# Editing a minibinder against the copper chaperone PCu(A)C

Target, PCu(A)C from Beijerinckiaceae: MKLALIALLLATTAAQAGDIEVRDAWLRATPKNASVAGGYATIVNHGGAPDTLVAASLPMAPDGQIHEMSMANGVMHMGRLPAGLAIPPGATVTLTPGHYHLMFEKPSAQLKAGQTVVGSLTFAKAGKVDVTFAVAGLGATQAPGAKPAGHDMHDMKM

Starting binder, 63 residues: GYVRINVLARTEDQREAVEELIEAIPTRRATERDGHYSWEVPLNPALFDVVAIVLKAFKIEIQ

Modelled complex:
Amino acid sequence: MKLALIALLLATTAAQAGDIEVRDAWLRATPKNASVAGGYATIVNHGGAPDTLVAASLPMAPDGQIHEMSMANGVMHMGRLPAGLAIPPGATVTLTPGHYHLMFEKPSAQLKAGQTVVGSLTFAKAGKVDVTFAVAGLGATQAPGAKPAGHDMHDMKM
Amino acid sequence: GYVRINVLARTEDQREAVEELIEAIPTRRATERDGHYSWEVPLNPALFDVVAIVLKAFKIEIQ
């Protein structure tokens, strides 16, 4: 009579669900001859294992960096994150103005509000993810098409 | 609260970029004389990000 071995593999199944989702990706429009451009996105790790955002690229600016913004002694600092940005399992990490941003150096073309640009974000585990960036205005603090509080009241059909 | 920002914009591109920046974000008490721009920005990290990126893009240093 063969003994049925029921192995309970509780920890290993949770560690293999490492899906990356990128939402609300956007770029700041650049004035003419700007030597850098800023980019932003929301990153969700649906998986059970940690990942790291390690690179970013646009067709016009292939060497993107990840930066952290901080304020110290009344001075704004931008610091590169050379090891990348950690995306813990189950976490949502937002690159937003004043916190984290993508820095694209020496763009070969001006970024104009209303454009879309297909670039990529590269993760240590998930690999390269193609991302469509919407280009917002110079002073934007959020993705294009994000609605401010109260904006929907103008579309009410009463 | 507000933070005052002072820059010297030496080139035409730098002056155009600073003027565009000042018009694109909430600012007050903006003055300009001979490429010296001075203005106030609300204490808001997102607005500081906008300022920092534009100034870096044109190699403009805060005075």

The site combines strands bearing the target's R28, Y40, H101 and several methionines with loops around P31, P97 and L138. The binder's second helix supplies most contacts, with help from its first. All structures and binding changes here are computational predictions, not observations.

Each variant edits the binder's parent sequence, the best design so far.

## A57→F and F58→S

This pair is predicted to be very harmful. At the end of the second helix, A57 hydrogen-bonds through its backbone to the target's S35, while F58 covers target residues P31 to A34. The variant loses these contacts and sits differently, with both new residues near the target's M78.

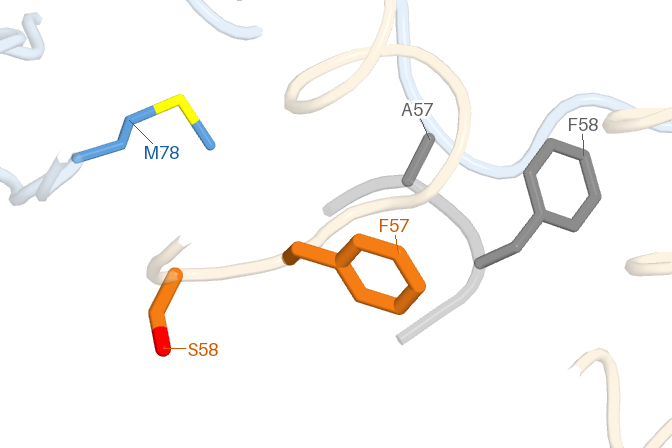
F58→S and A57→F near target M78, with the old binder laid onto the new pose, old side chains gray, new ones orange and target residues blue. Only one of the repeated predictions is pictured each time, with dashes for its possible hydrogen bonds; the text goes by what most predictions agree on, which may be fewer bonds.

## E20→L and D49→N

Predicted affinity falls sharply. E20, in the first helix, rests against the target's L138. D49 forms a salt bridge with target R28 and hydrogen bonds to Y40, H101 and the G98 backbone. Removing its charge may weaken that network, but the variant has no reliable placement to inspect.

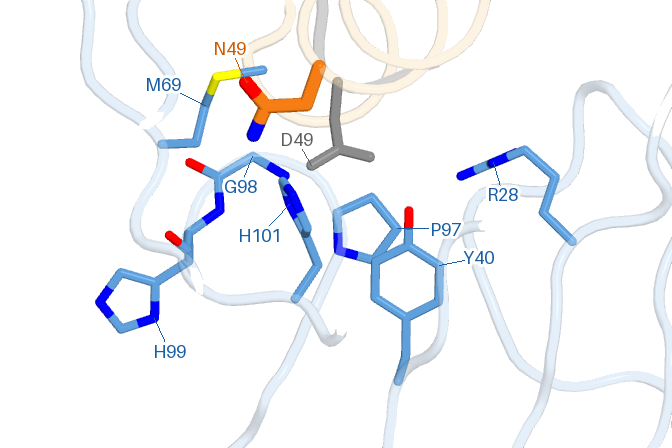
D49→N laid onto the parent's pose, near target R28, Y40 and H101.

## L21→K and F48→Y

The variant ranks far lower and cannot be docked with confidence. The parent's L21 grazes target L138, and F48 lies against target M71 and M76. Both edits bring polar groups to greasy neighbors, a plausible cost.

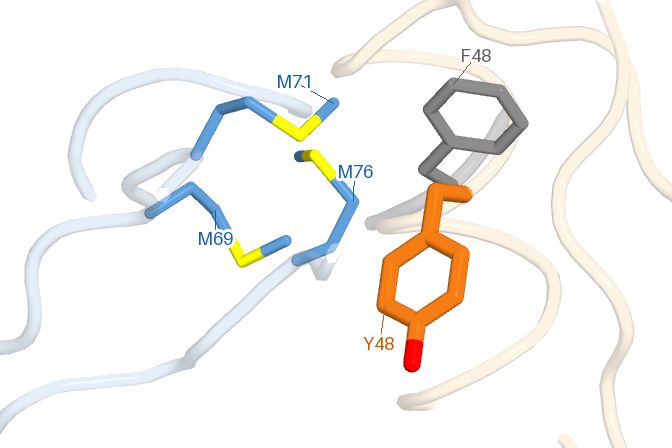
F48→Y beside target M69, M71 and M76.

## L21→I and A46→G

The predicted effect is strongly negative, and the binding position becomes uncertain. A46 fits against the target's P97 and T141. Glycine removes its methyl group and may loosen the helix, though the new branching at binder position 21 could also matter.

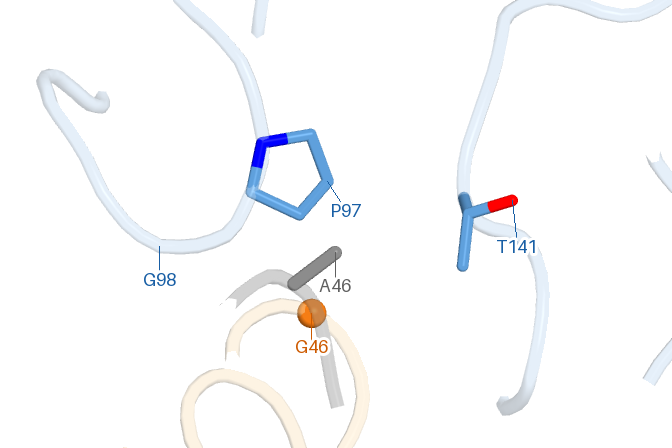
A46→G near target P97, G98 and T141.

## L47→M and V54→I

This variant is predicted to bind much worse. Position 47 still only brushes the target's T141. V54 skims target L138, whereas the larger I54 settles against both L138 and P31. These contacts do not explain the drop.

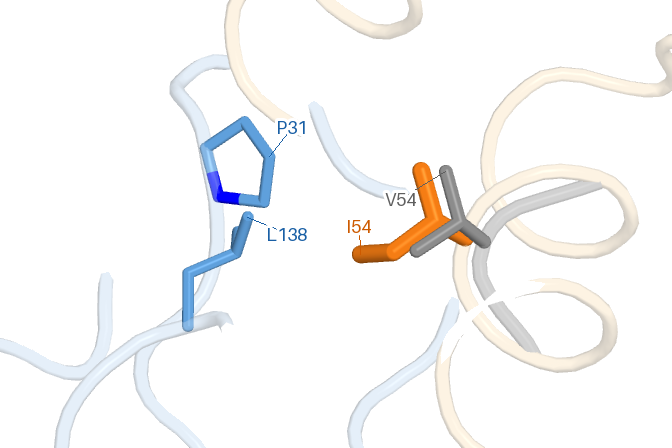
V54→I beside target P31 and L138.

## I25→L and V50→K

Predicted affinity drops steeply, and no dependable complex emerges. The binder's loop residue I25 lightly touches target G139, while V50 sits against G139 and R28. A lysine beside that arginine could introduce charge repulsion.

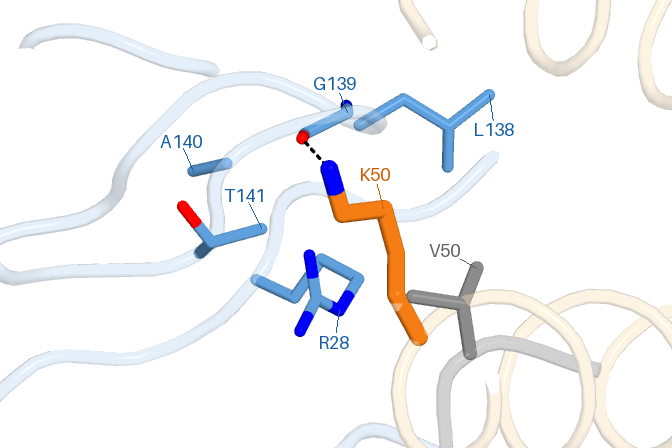
V50→K near target R28, L138 and G139.

## A52→L and A57→M

Together these edits rank far lower. Position 52 trades the target's M76 and M78 for M69, while M57 keeps the S35 hydrogen bonds and adds target V36. The binder moves, and its A17 leaves target P31, suggesting that the extra bulk disturbs the fit.

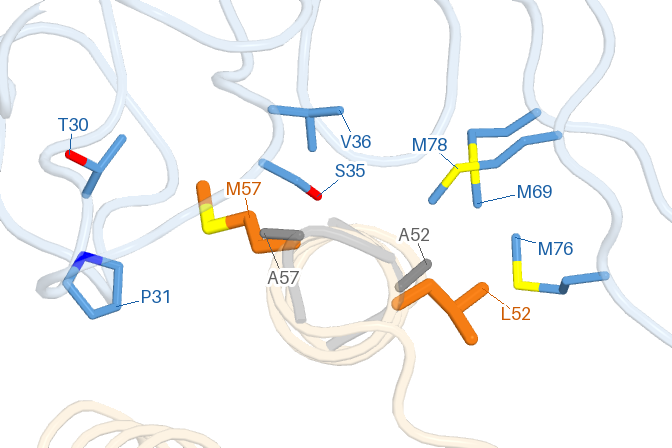
A57→M and A52→L near target S35, V36, M69, M76 and M78.

## I53→F and F58→Y

The predicted effect is large and negative. I53 leans on the target's H101, and F53 extends to V36, A37, G38, M78 and M103. Y58 adds hydrogen bonds to the target backbone at P31 and K32. However, the binder's D49 loses its hydrogen bond to H101, and D13 loses packing against target N33. The added contacts may come at the expense of better ones.

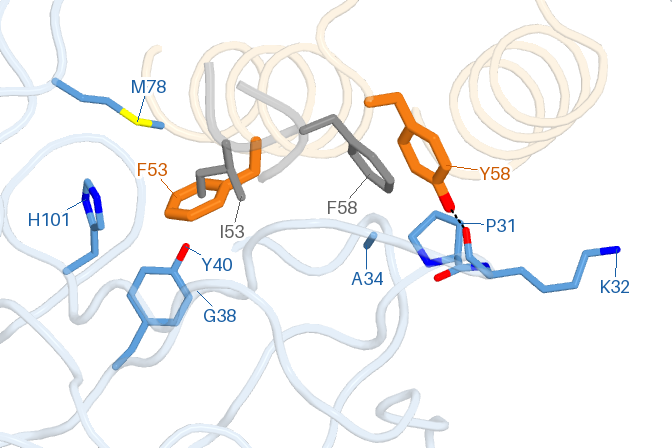
I53→F and F58→Y near target P31, K32, G38 and H101.

## A24→N and F58→E

These edits are predicted to be very harmful, leaving the complex poorly defined. A24 meets the target's L138, and F58 covers the target's P31 loop. Polar replacements may be costly to bury against these nonpolar side chains.

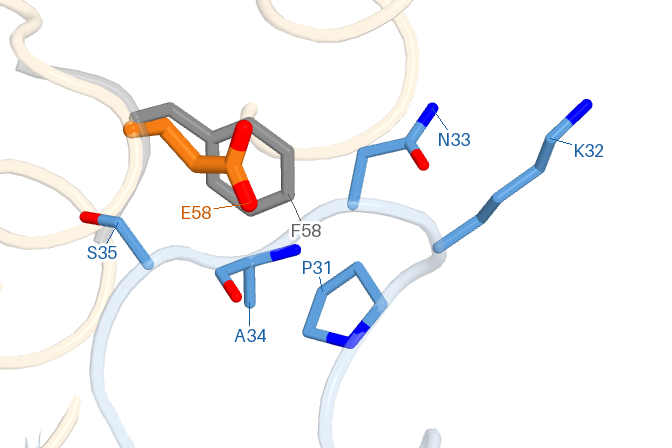
F58→E laid onto the parent's pose, beside target P31 through S35.

## R15→K and D49→E

Predicted affinity rises, and this variant becomes the parent sequence. Position 15 makes no lasting target contact either way. E49 gives up the salt bridge to the target's R28 but keeps the hydrogen bonds to Y40, H101 and G98, and now also nestles against Y40, M69 and H101. Its extra methylene may improve the fit, although neither edit is tested alone.

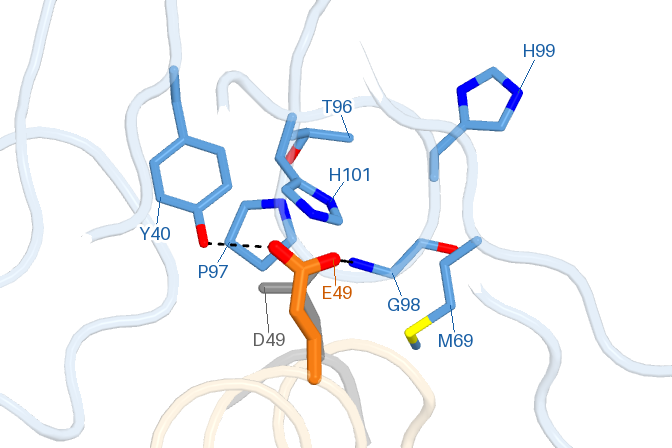
D49→E among target Y40, M69, G98 and H101.

## F48→L and I60→L

The predicted effect is positive, so both edits carry forward. L48 keeps the target's M76 but lets go of M71, and loop position 60 remains off the interface. The binder's E49 also loses packing against target Y40, and V50 against G139. These losses offer no clear reason for the gain.

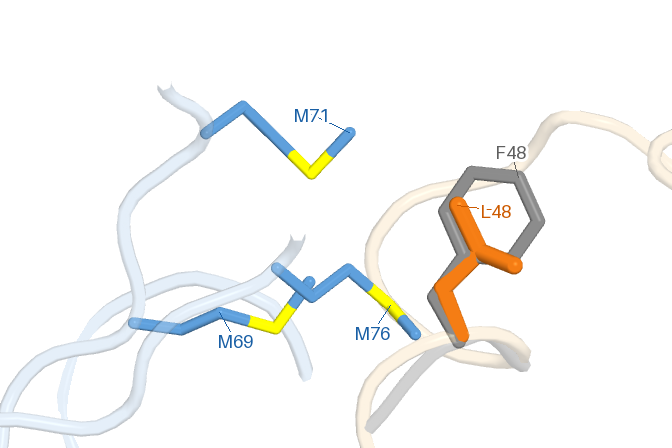
F48→L beside target M69, M71 and M76.

## A46→F and L48→F

The variant is predicted to bind far worse. F46 meets the target's P97 and T141 just as alanine does, and F48 still touches M76, but the binder's K56 loses target V36. Earlier parents accommodate F48, so crowding at position 46 is a reasonable suspicion, though reversing F48→L may contribute.

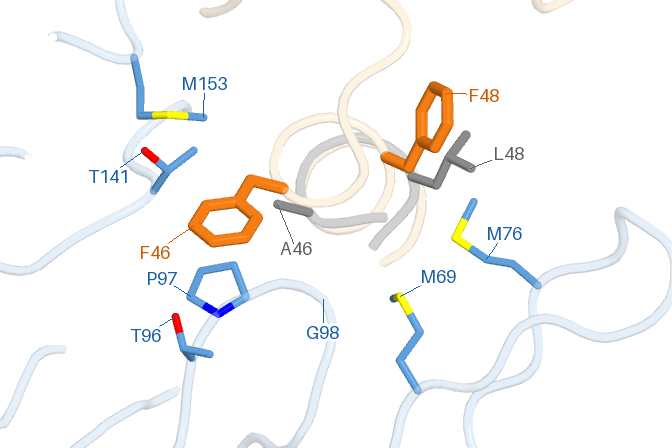
A46→F and L48→F near target M76, P97 and T141.

## E49→L, I53→T and A57→W

Predicted affinity plunges, with no trustworthy docking. Leucine cannot make E49's side-chain hydrogen bonds to the target's Y40, H101 and G98. Threonine adds polarity where I53 lightly contacts target V36, M78 and M103, and tryptophan adds bulk beside target A34. Any of these could be responsible.

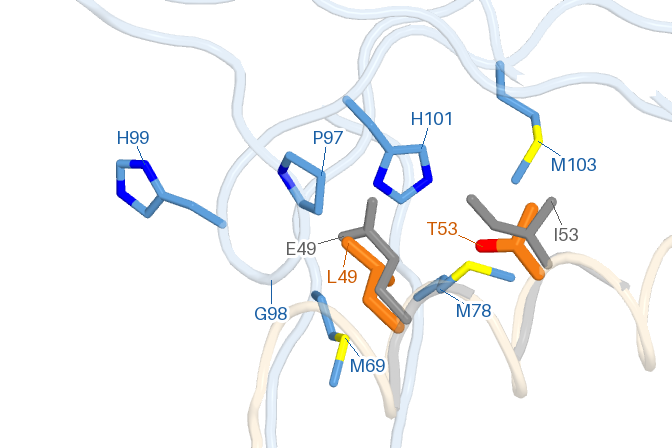
E49→L and I53→T laid onto the parent's pose, near target G98, H101 and M103.

## D13→Q, P45→Q and L47→Y

This variant ranks lower. Q13 still touches the target's N33 but lacks D13's hydrogen bond to it. P45 skims target M69 and G98, whereas Q45 reaches M71, and Y47 presses closer to target T141. Binder position 49 even regains its salt bridge with R28. The missing hydrogen bond, or the loss of proline's rigidity, may outweigh those gains.

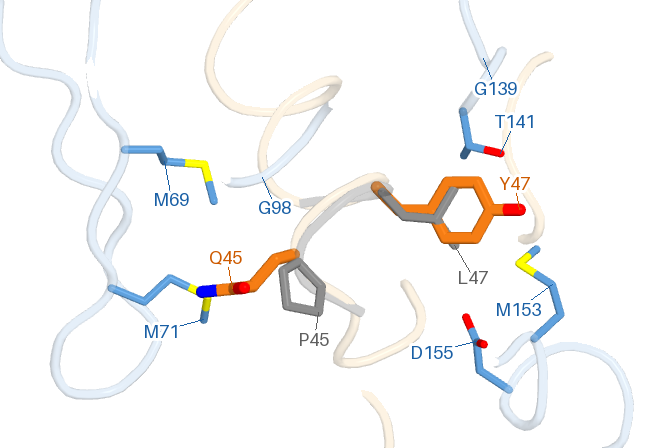
P45→Q and L47→Y near target M69, M71 and T141.

## V54→I, F58→V and K59→A

The trio is predicted to be helpful and becomes the parent sequence. I54 again reaches the target's P31 and L138, the smaller V58 keeps only P31, and position 59 has no stable contact. The binder's E16 gains a salt bridge to target K32, L21 closes on L138 and V50 regains G139, while D13 and A24 lose some packing.

V54→I also appears in the much lower-ranked variant with L47→M, so context seems to matter. Shrinking position 58 may make room for it.

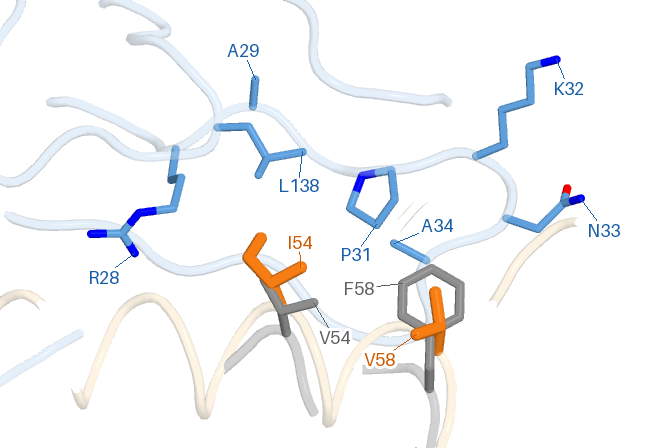
F58→V and V54→I near target P31, K32 and L138.

## I54→Y and A57→F

The predicted effect is strongly negative. Y54 adds the target's R28 and V36 and a hydrogen bond to the A29 backbone. F57 touches target V36 but forfeits P31, A34 and the S35 hydrogen bonds. The binder's A17, L21 and I25 lose their contacts too, despite gains at D13 and E20. The rings may be prying the binder out of position.

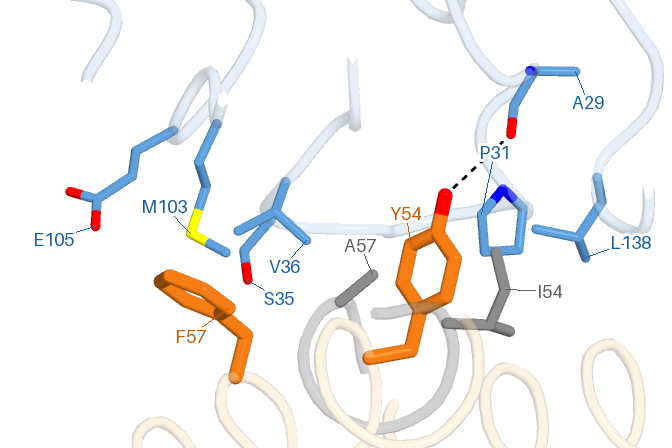
I54→Y and A57→F near target A29, P31, S35 and V36.

## What this target wants

The best design carries R15→K, F48→L, D49→E, V54→I, F58→V, K59→A and I60→L. It ranks far higher than the start, with a confidently predicted interface.

Final binder: GYVRINVLARTEDQKEAVEELIEAIPTRRATERDGHYSWEVPLNPALLEVVAIILKAVALEIQ

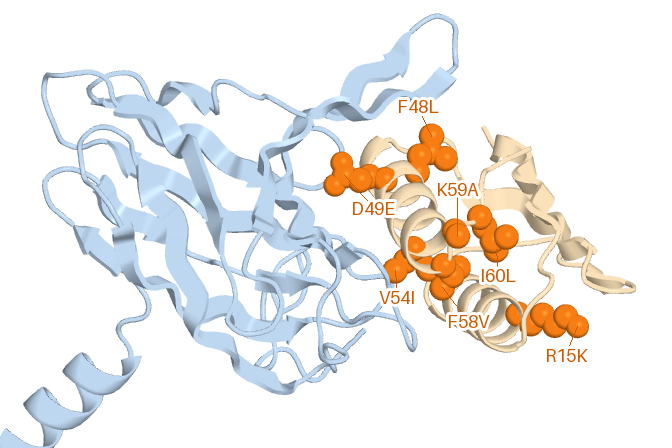
The final complex, with the target pale blue, the binder pale orange and side chains that differ from the start as orange spheres.

Because the edits come in groups, preferences at single positions are inferences. The predictions favor an acidic residue at binder position 49, with glutamate in the best design, hydrogen-bonding to the target's Y40, H101 and G98. Around it they favor compact nonpolar side chains: A46 against target P97 and T141, V50 against R28 and G139, A52 against M76, and I53 against G38 and H101.

The target's P31 and L138 suit the aliphatic side chains of the binder's A17, L21, I54 and V58. Alanine is preferred at binder position 57, whose backbone bonds to target S35. At the rim, the binder's D13 and E16 provide acidic partners for target N33 and K32.

The predictions argue against enlarging A57, placing aromatic rings at 46, 53 or 54, neutralizing position 49, or putting lysine at 21 or 50. Against this target, they favor a close-fitting helix with its hydrogen bonds intact over one that simply touches more residues.